The starting design is an 86-residue minibinder modelled against a universal stress protein family protein from Kribbella. All structures and binding effects here are predicted by computation, and none was measured in an experiment.

Target sequence: MSEQPATVVTVVPPELAGPVVVVPDGWDPTQVQGLIVVGVSASAASQEAVGCAFEAAATRGAELILVHVLDDVPAGSGGIADQPWYPAARRLVSHALDGWADKFPAVTFRTHYRRGDPAEVLARYSRATDLLVIGGPLSTPLGMSLRERSRCPIVFAGGR

Starting binder: MFTIIKPVKDEESAKKYLKIMRKYLKEKGFTSVVPKIKKYTLDENGNERDVVELVFVFKDEKPSISEVLEMMERFSKVLRIGLSKR

Computed backbone of the complex, before any changes:
């Protein structure tokens, strides 16, 4: 059994509109990786999260990875373009991009498609990443898990 | 408005961080920030459990996300330097 900490839930007062940033204990801001990761899902908040991530990447001269985690797809063979889930996943990511790349043309970005639990996958990214950006409030199951597991700061954009 | 949340291991650490941050915030003229220490969470049954978080709410600020991130980094550097000198 892993020795992960107990789930932590913080009640966020209603006046906390706007971005929420969680800075993990022990994070060292002087260890710069040059990389920002944004989690992309079907959530309506993904477009705003991607925009925040592009702005952050532009300001810091960092590369950006859009990560979409598929948690209900079977293991497949062959390349990513051959997977039956890929056309829908590509459309989902394209929708979240919403022209942000055109607004920030100097930002280098890539898209990663991963299978697994979103919290586990994104926490793994956080070990080599300057910032995670997530759409939605920190009170969601994903937000509650990531605030305990992330090794880098997390921005929760588009919360409600 | 935006919020920075800094989980800490215990109330003693929170008080140390708060002293450092109050001085920093005053020196930088952030008058709309209300730093708080929150001491609770909910477990899977909805019962409160003691956790400690520093919460900084910037109520009258409407900074860009880039400005929020820059402040986050400065906060973290100030806290790490201040604690290491103790």
């Amino acid at each position: 059994m892993s020795e992960q900490p107990a789930t932590v839930v913080t009640v966020v007062p209603p006046e906390l509109a706007g971005p929420v940033v969680v800075v993990p204990d022990g994070w060292d801001p002087t260890q710069v990786q040059g990389l920002i990761v944004v989690g992309v899902s079907a959530s309506a908040a993904s477009q705003e999260a991607v925009g925040c991530a592009f702005e952050a990447a532009a300001t810091r001269g960092a590369e950006l990875i859009l990560v979409h985690v598929l948690d209900d797809v079977p293991a497949g063979s062959g390349g990513i373009a051959d997977q039956p889930w890929y056309p829908a996943a590509r459309r989902l990511v394209s929708h979240a991009l919403d022209g942000w790349a055109d607004k920030f043309p100097a930002v280098t970005f890539r898209t990663h498609y991963r299978r697994g639990d979103p919290a586990e996958v994104l926490a793994r990214y956080s070990r080599a990443t300057d910032l995670l950006v997530i759409g939605g409030p920190l009170s969601t199951p994903l937000g509650m898990s990531l605030r305990e597991r992330s090794r880098c700061p997390i921005v929760f954009a588009g919360g409600r | 408005m935006f919020t920075i949340i800094k989980p800490v291991k215990d109330e003693e650490s929170a008080k140390k961080y708060l002293k450092i941050m109050r001085k920093y915030l005053k020196e930088k003229g952030f008058t709309s920030v209300v730093p708080k220490i929150k001491k609770y969470t909910l477990d899977e049954n909805g019962n409160e459990r003691d956790v400690v978080e520093l919460v900084f709410v910037f109520k009258d600020e409407k900074p860009s996300i880039s400005e929020v991130l820059e402040m986050m980094e400065r906060f973290s550097k100030v806290l790490r330097i201040g604690l290491s000198k103790r």

The binder's first strand runs alongside a target strand, with binder T3 and I5 forming backbone hydrogen bonds to target P19, V21 and V23. Its second helix covers a neighbouring, largely nonpolar surface. Binder I65 rests against target C52, E55 and V155, binder L69 against target A56 and L131, and binder M72 among target V21, V23, W27 and P153. Salt bridges join binder K6, E73 and R80 to target D25, R60 and D28, respectively.

Q: What does V51E, in the binder's third strand, do to the starting design?

A: Computed binding goes down. Neither valine nor glutamate keeps a lasting contact with the target, but the binder shifts, and its T3 and L42 leave target V20 and V9 while other contacts form. Glutamate suits a strand less well than valine, so the cost may be indirect.

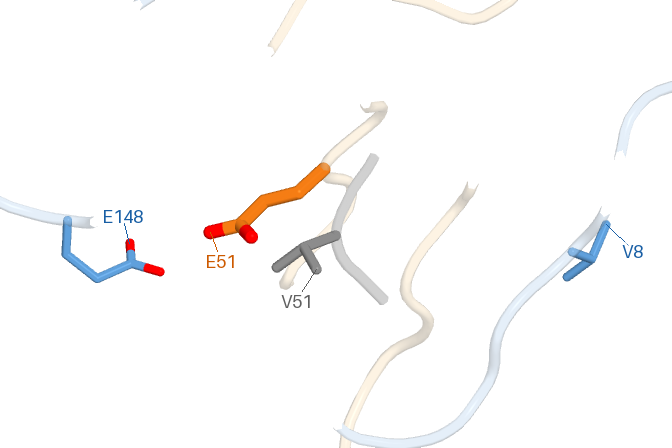
V51E near target V8 and E148, with the old side chain in gray, the new one in orange and target residues in blue. Here and below, any dashes link polar atoms that lie close in one sampled model; a bond that most other predictions lack is treated as absent in the text.

Q: How does I65H, in the binder's second helix, compare with the start?

A: The predicted effect is strongly negative. Histidine still meets target C52 and E55 and adds a hydrogen bond to E55, but it loses isoleucine's contact with target V155. The new bond probably cannot repay the cost of placing a polar ring in a mostly nonpolar site.

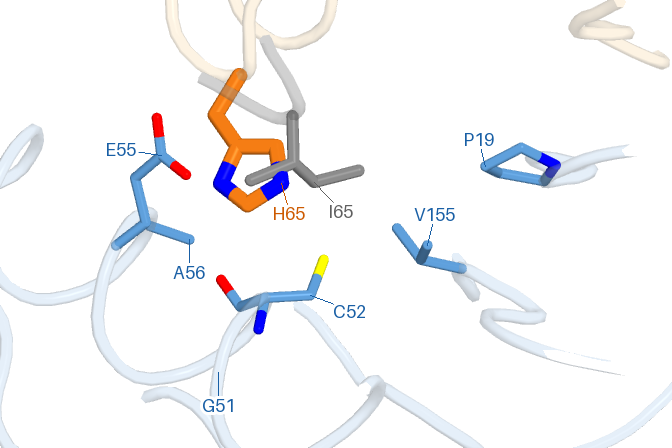
I65H with target residues including C52, E55, A56 and V155.

Q: What follows from V68T, one turn along the same helix?

A: This mutation is expected to reduce affinity. Both side chains only graze target V21, and binder L42 loses its contact with target V9. The local contacts explain little, though threonine's hydroxyl may be unwelcome beside the helix's nonpolar face.

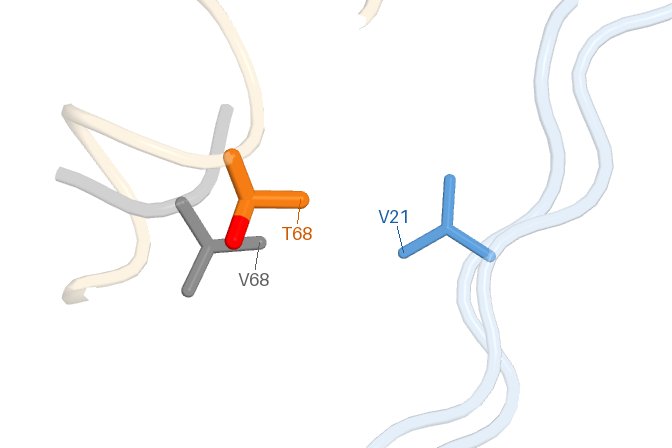
V68T beside target V21.

Q: How does the design respond to I4A in its first strand?

A: Predicted binding is reduced. Isoleucine lightly brushes target V21 and V23, whereas alanine reaches only V21. Nearby, binder M1 and T3 lose contact with target A17 and V20, and binder K6 loses its hydrogen bond to the backbone of target P24. The larger side chain may help seat the whole strand.

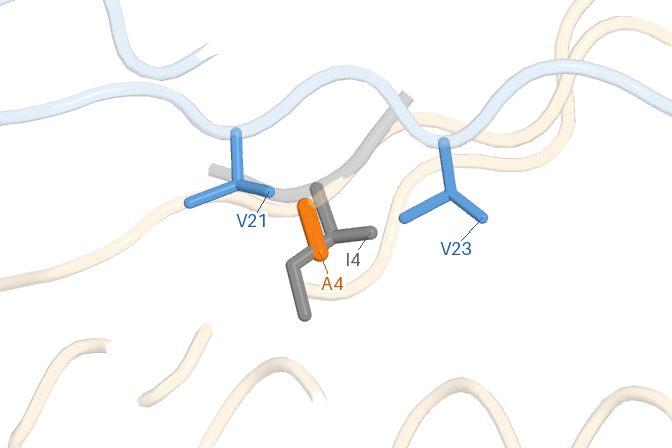
I4A with target V21 and V23.

Q: What is the effect of E53I in the binder's third strand?

A: It is expected to hurt. Glutamate sits at the fringe of target R147, and isoleucine makes only glancing contact with that arginine and target V11. Among other changes, binder T3 and I5 part from target V20 and V22. Removing a negative charge near the arginine is a plausible cause.

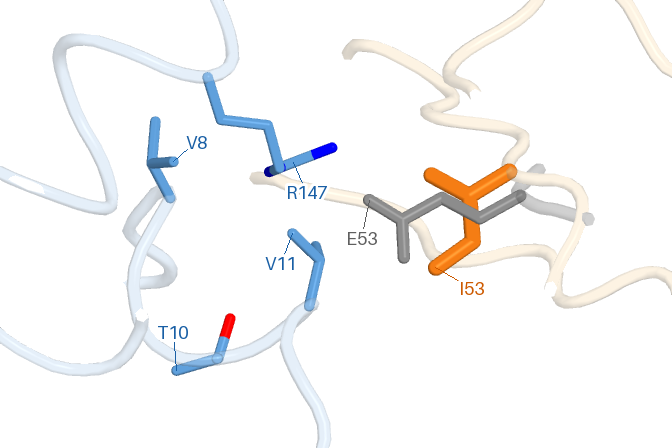
E53I with target V8, T10, V11 and R147.

Q: Does S66L, in the binder's second helix, change anything?

A: Predicted binding is essentially unchanged. Leucine lies against target T59 as serine does, so its extra bulk finds no new partner. The starting design remains the current lead.

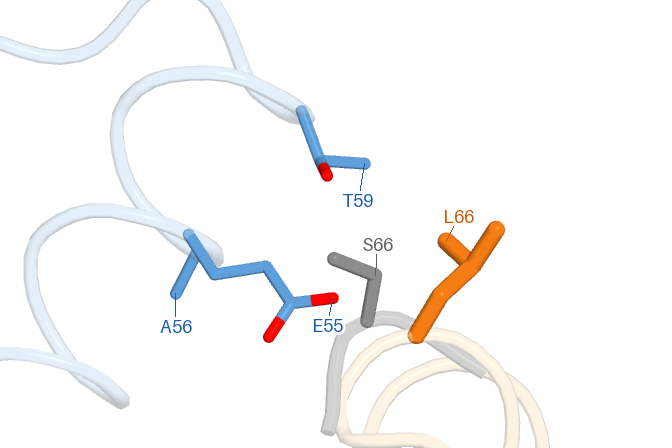
S66L with target E55, A56 and T59.

Q: What about S66M at the same position?

A: Computed binding again stays about level, and the mutation is not kept. Methionine reaches target A56 and R60 as well as T59. Touching more of the target does not necessarily improve a design, perhaps because holding a flexible side chain still has its own cost.

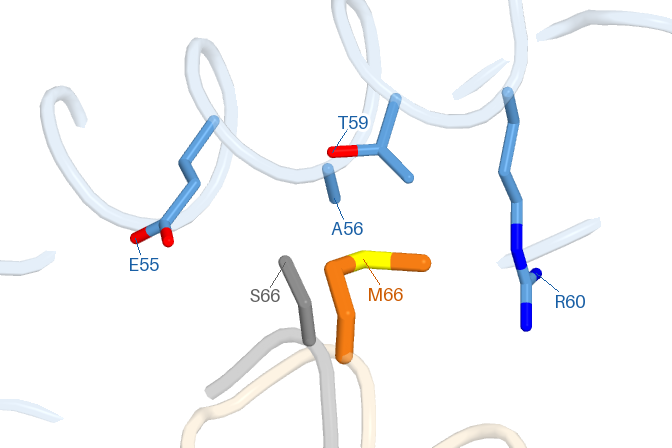
S66M with target E55, A56, T59 and R60.

Q: How does L69F, also in the second helix, fare?

A: The predicted effect is roughly neutral, so leucine stays. Phenylalanine keeps the contacts with target A56 and L131 and adds target R60. Meanwhile binder I65 trades target C52 for A56 and T59, which suggests that the ring is accommodated by rearranging contacts for no net gain.

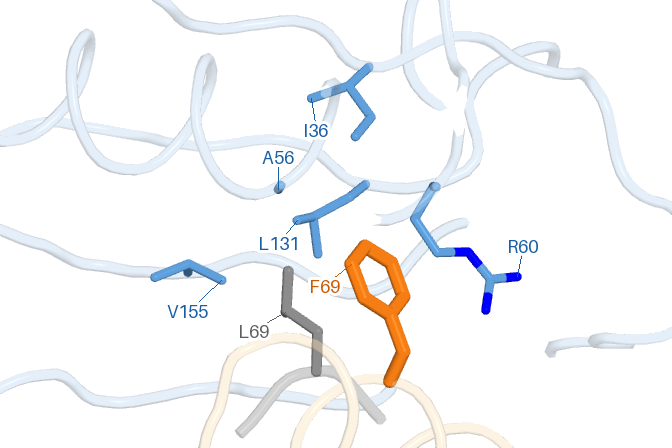
L69F with target residues including A56, R60 and L131.

Q: What happens with R80M, farther along that helix?

A: Computed binding goes up, and this design becomes the current lead. Arginine forms a salt bridge with target D28 and a hydrogen bond to the backbone of target W27. Methionine gives up both but still lies against target D28 and P29. Polar bonds must compete with water, so an uncharged side chain may cover this loop at lower cost.

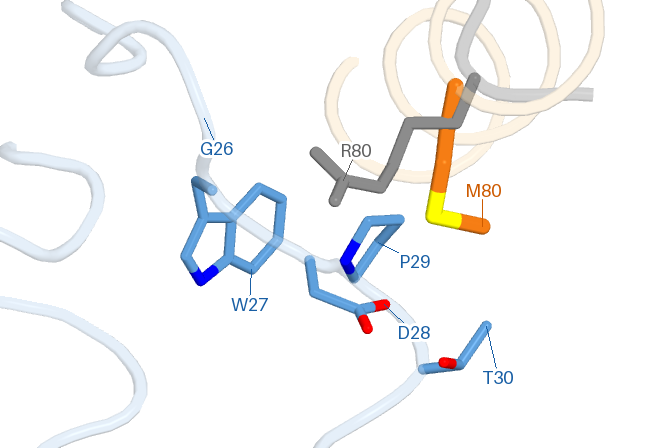
R80M beside the target loop from G26 to T30.

Q: With R80M carried forward, what does I65F do in the second helix?

A: Predicted binding falls sharply. Phenylalanine retains target C52 and V155 and exchanges target E55 for A56, a change too modest to explain the drop. Together with I65H, this trial suggests that the site prefers isoleucine's branched shape to a flat ring, whether polar or nonpolar.

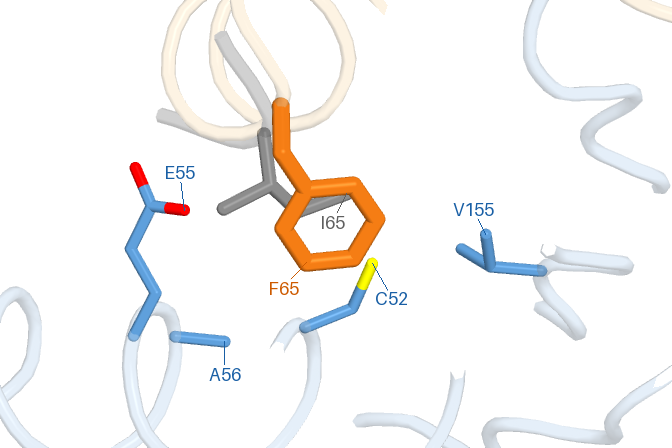
I65F with target C52, E55, A56 and V155.

Q: How does I5E, in the binder's first strand, compare with the current lead?

A: The predicted effect is negative. Glutamate preserves the backbone bonds to target V21 and V23, stays against target V20 and gains salt bridges with target R147 and R160. However, it loses isoleucine's contact with target V22, and binder K38 ends up near the like charge of target R160. Nonpolar cover of the target strand seems to be worth more than the new charge pairs.

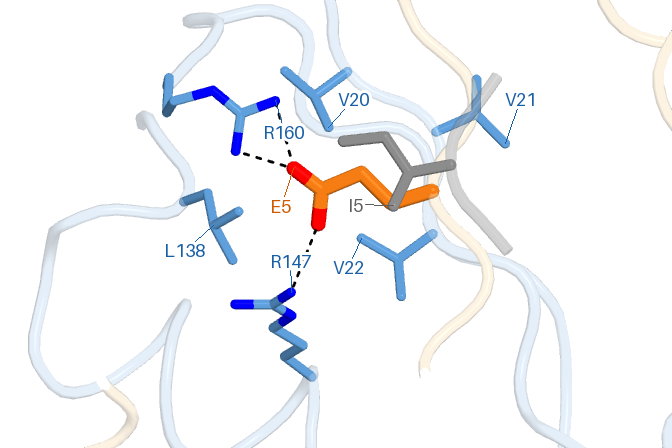
I5E with target residues including V20, V22, R147 and R160.

Q: What comes of E53Q in the third strand?

A: It is expected to reduce affinity greatly. In the current lead, binder E53 forms a salt bridge with target R147. Glutamine instead leans on target V11 and hydrogen-bonds to its backbone, while the binder shifts and its I5 and P7 leave target V22. Since glutamine is close to glutamate in size, and isoleucine also does worse, the negative charge probably matters.

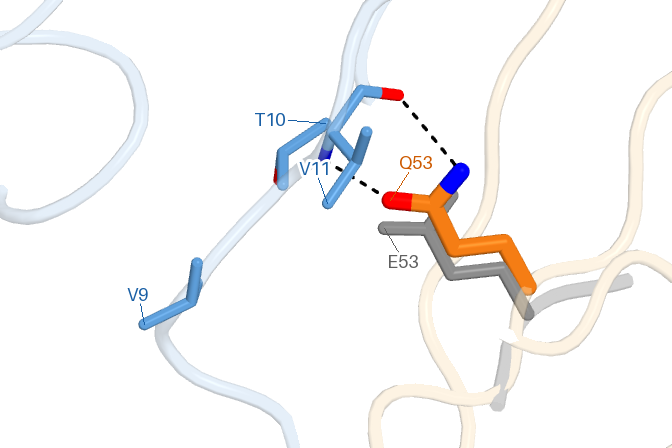
E53Q with target V9, T10 and V11, the old binder superimposed on the new pose.

Q: What does K6A do in the binder's first strand?

A: Computed binding drops steeply. In the current lead, lysine lies along target V23 and hydrogen-bonds to the backbone of target P24. Alanine loses the bond and scarcely reaches V23. Either loss could be responsible, and this trial alone cannot separate them.

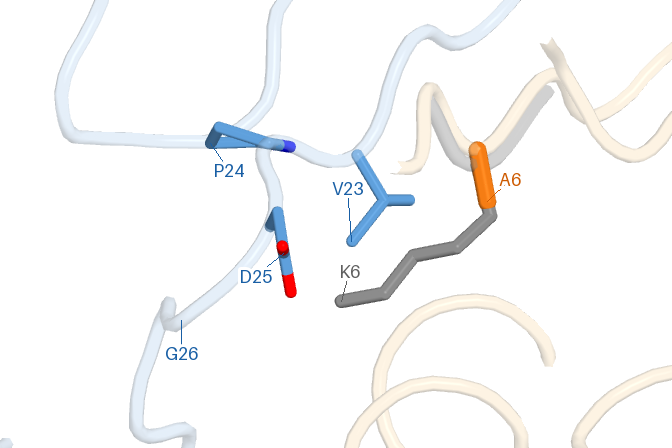
K6A with target V23, P24, D25 and G26.

Q: How does V34K, in a binder loop, affect the design?

A: Predicted binding holds about steady, and the mutation is set aside. Neither residue makes a persistent contact with the target, which fits a position outside the interface.

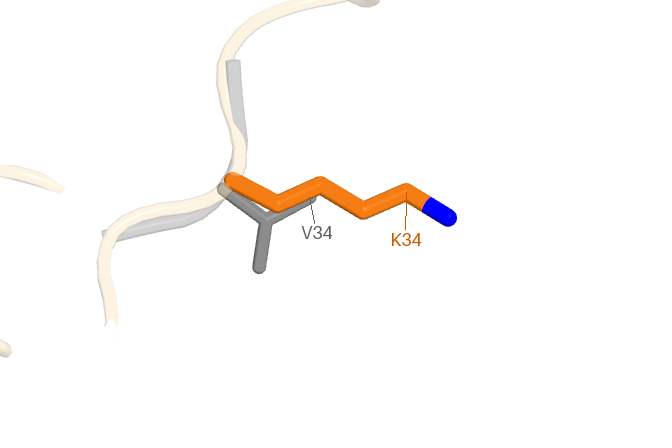
V34K, with no target residue near enough to be drawn.

Q: What is the result of V57K in the third strand?

A: It is expected to make little difference, and the current lead stands. Valine has no stable target contact and lysine merely skims target L16, apparently too lightly to matter.

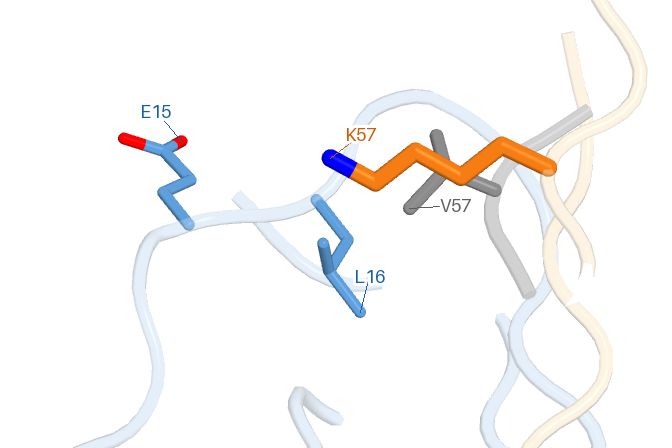
V57K with target E15 and L16.

Q: How does K6F, in the first strand, fare?

A: Predicted binding is improved, and the mutation joins R80M in the current lead. Phenylalanine keeps the contact with target V23 while losing the hydrogen bond to target P24. Elsewhere, binder Y17 settles against target D25 and binder I65 against target A56, while binder S66 loses a hydrogen bond to target T59. Alanine and phenylalanine both lack the bond to P24, so their opposite outcomes suggest that the position needs enough bulk to cover V23.

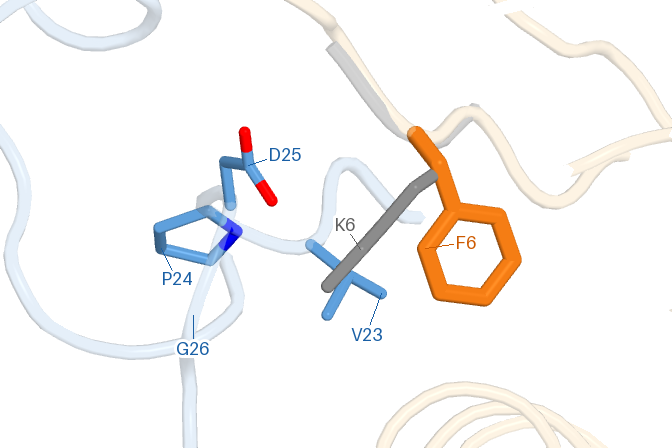
K6F with target V23, P24, D25 and G26.

The best design overall carries K6F and R80M. Its predicted binding is far better than that of the start, and its interface is modelled with confidence.

Final binder: MFTIIFPVKDEESAKKYLKIMRKYLKEKGFTSVVPKIKKYTLDENGNERDVVELVFVFKDEKPSISEVLEMMERFSKVLMIGLSKR

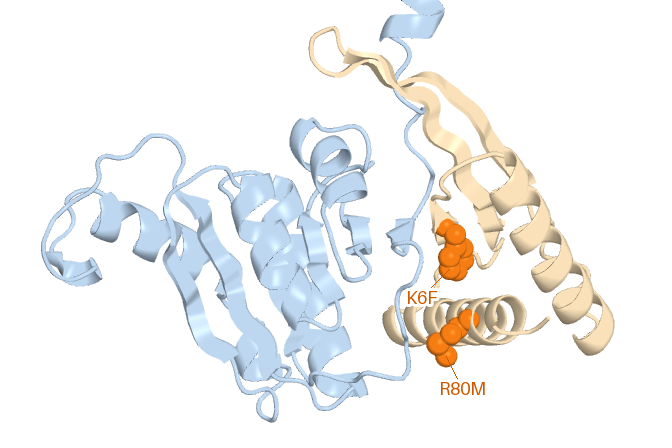
The whole final complex, with the target in pale blue, the binder in pale orange and the side chains changed by K6F and R80M as orange spheres.

Against this target, the predictions favor a binder that pairs a strand with target P19 to V23 and lays a nonpolar helix face beside it. On the strand, binder T3 and I5 supply the backbone bonds. Binder positions 4 and 5 do best with isoleucine among the residues tried, and position 6 with a large side chain such as phenylalanine over target V23. On the helix, the predictions favor branched isoleucine at 65, leucine or phenylalanine at 69, and methionine over arginine at 80, against target D28 and P29. Binder M72 and the salt bridge from binder E73 to target R60 are present in both the starting and final designs, though no trial tests them.

In the third strand, the predictions favor a negative charge at binder position 53, facing target R147. They disfavor neutralizing that charge, placing a ring at binder position 65, trimming 4 or 6 to alanine, and introducing glutamate at 5 or 51 or threonine at 68. Binder positions 34, 57 and 66 tolerate the mutations tried but offer no computed gain.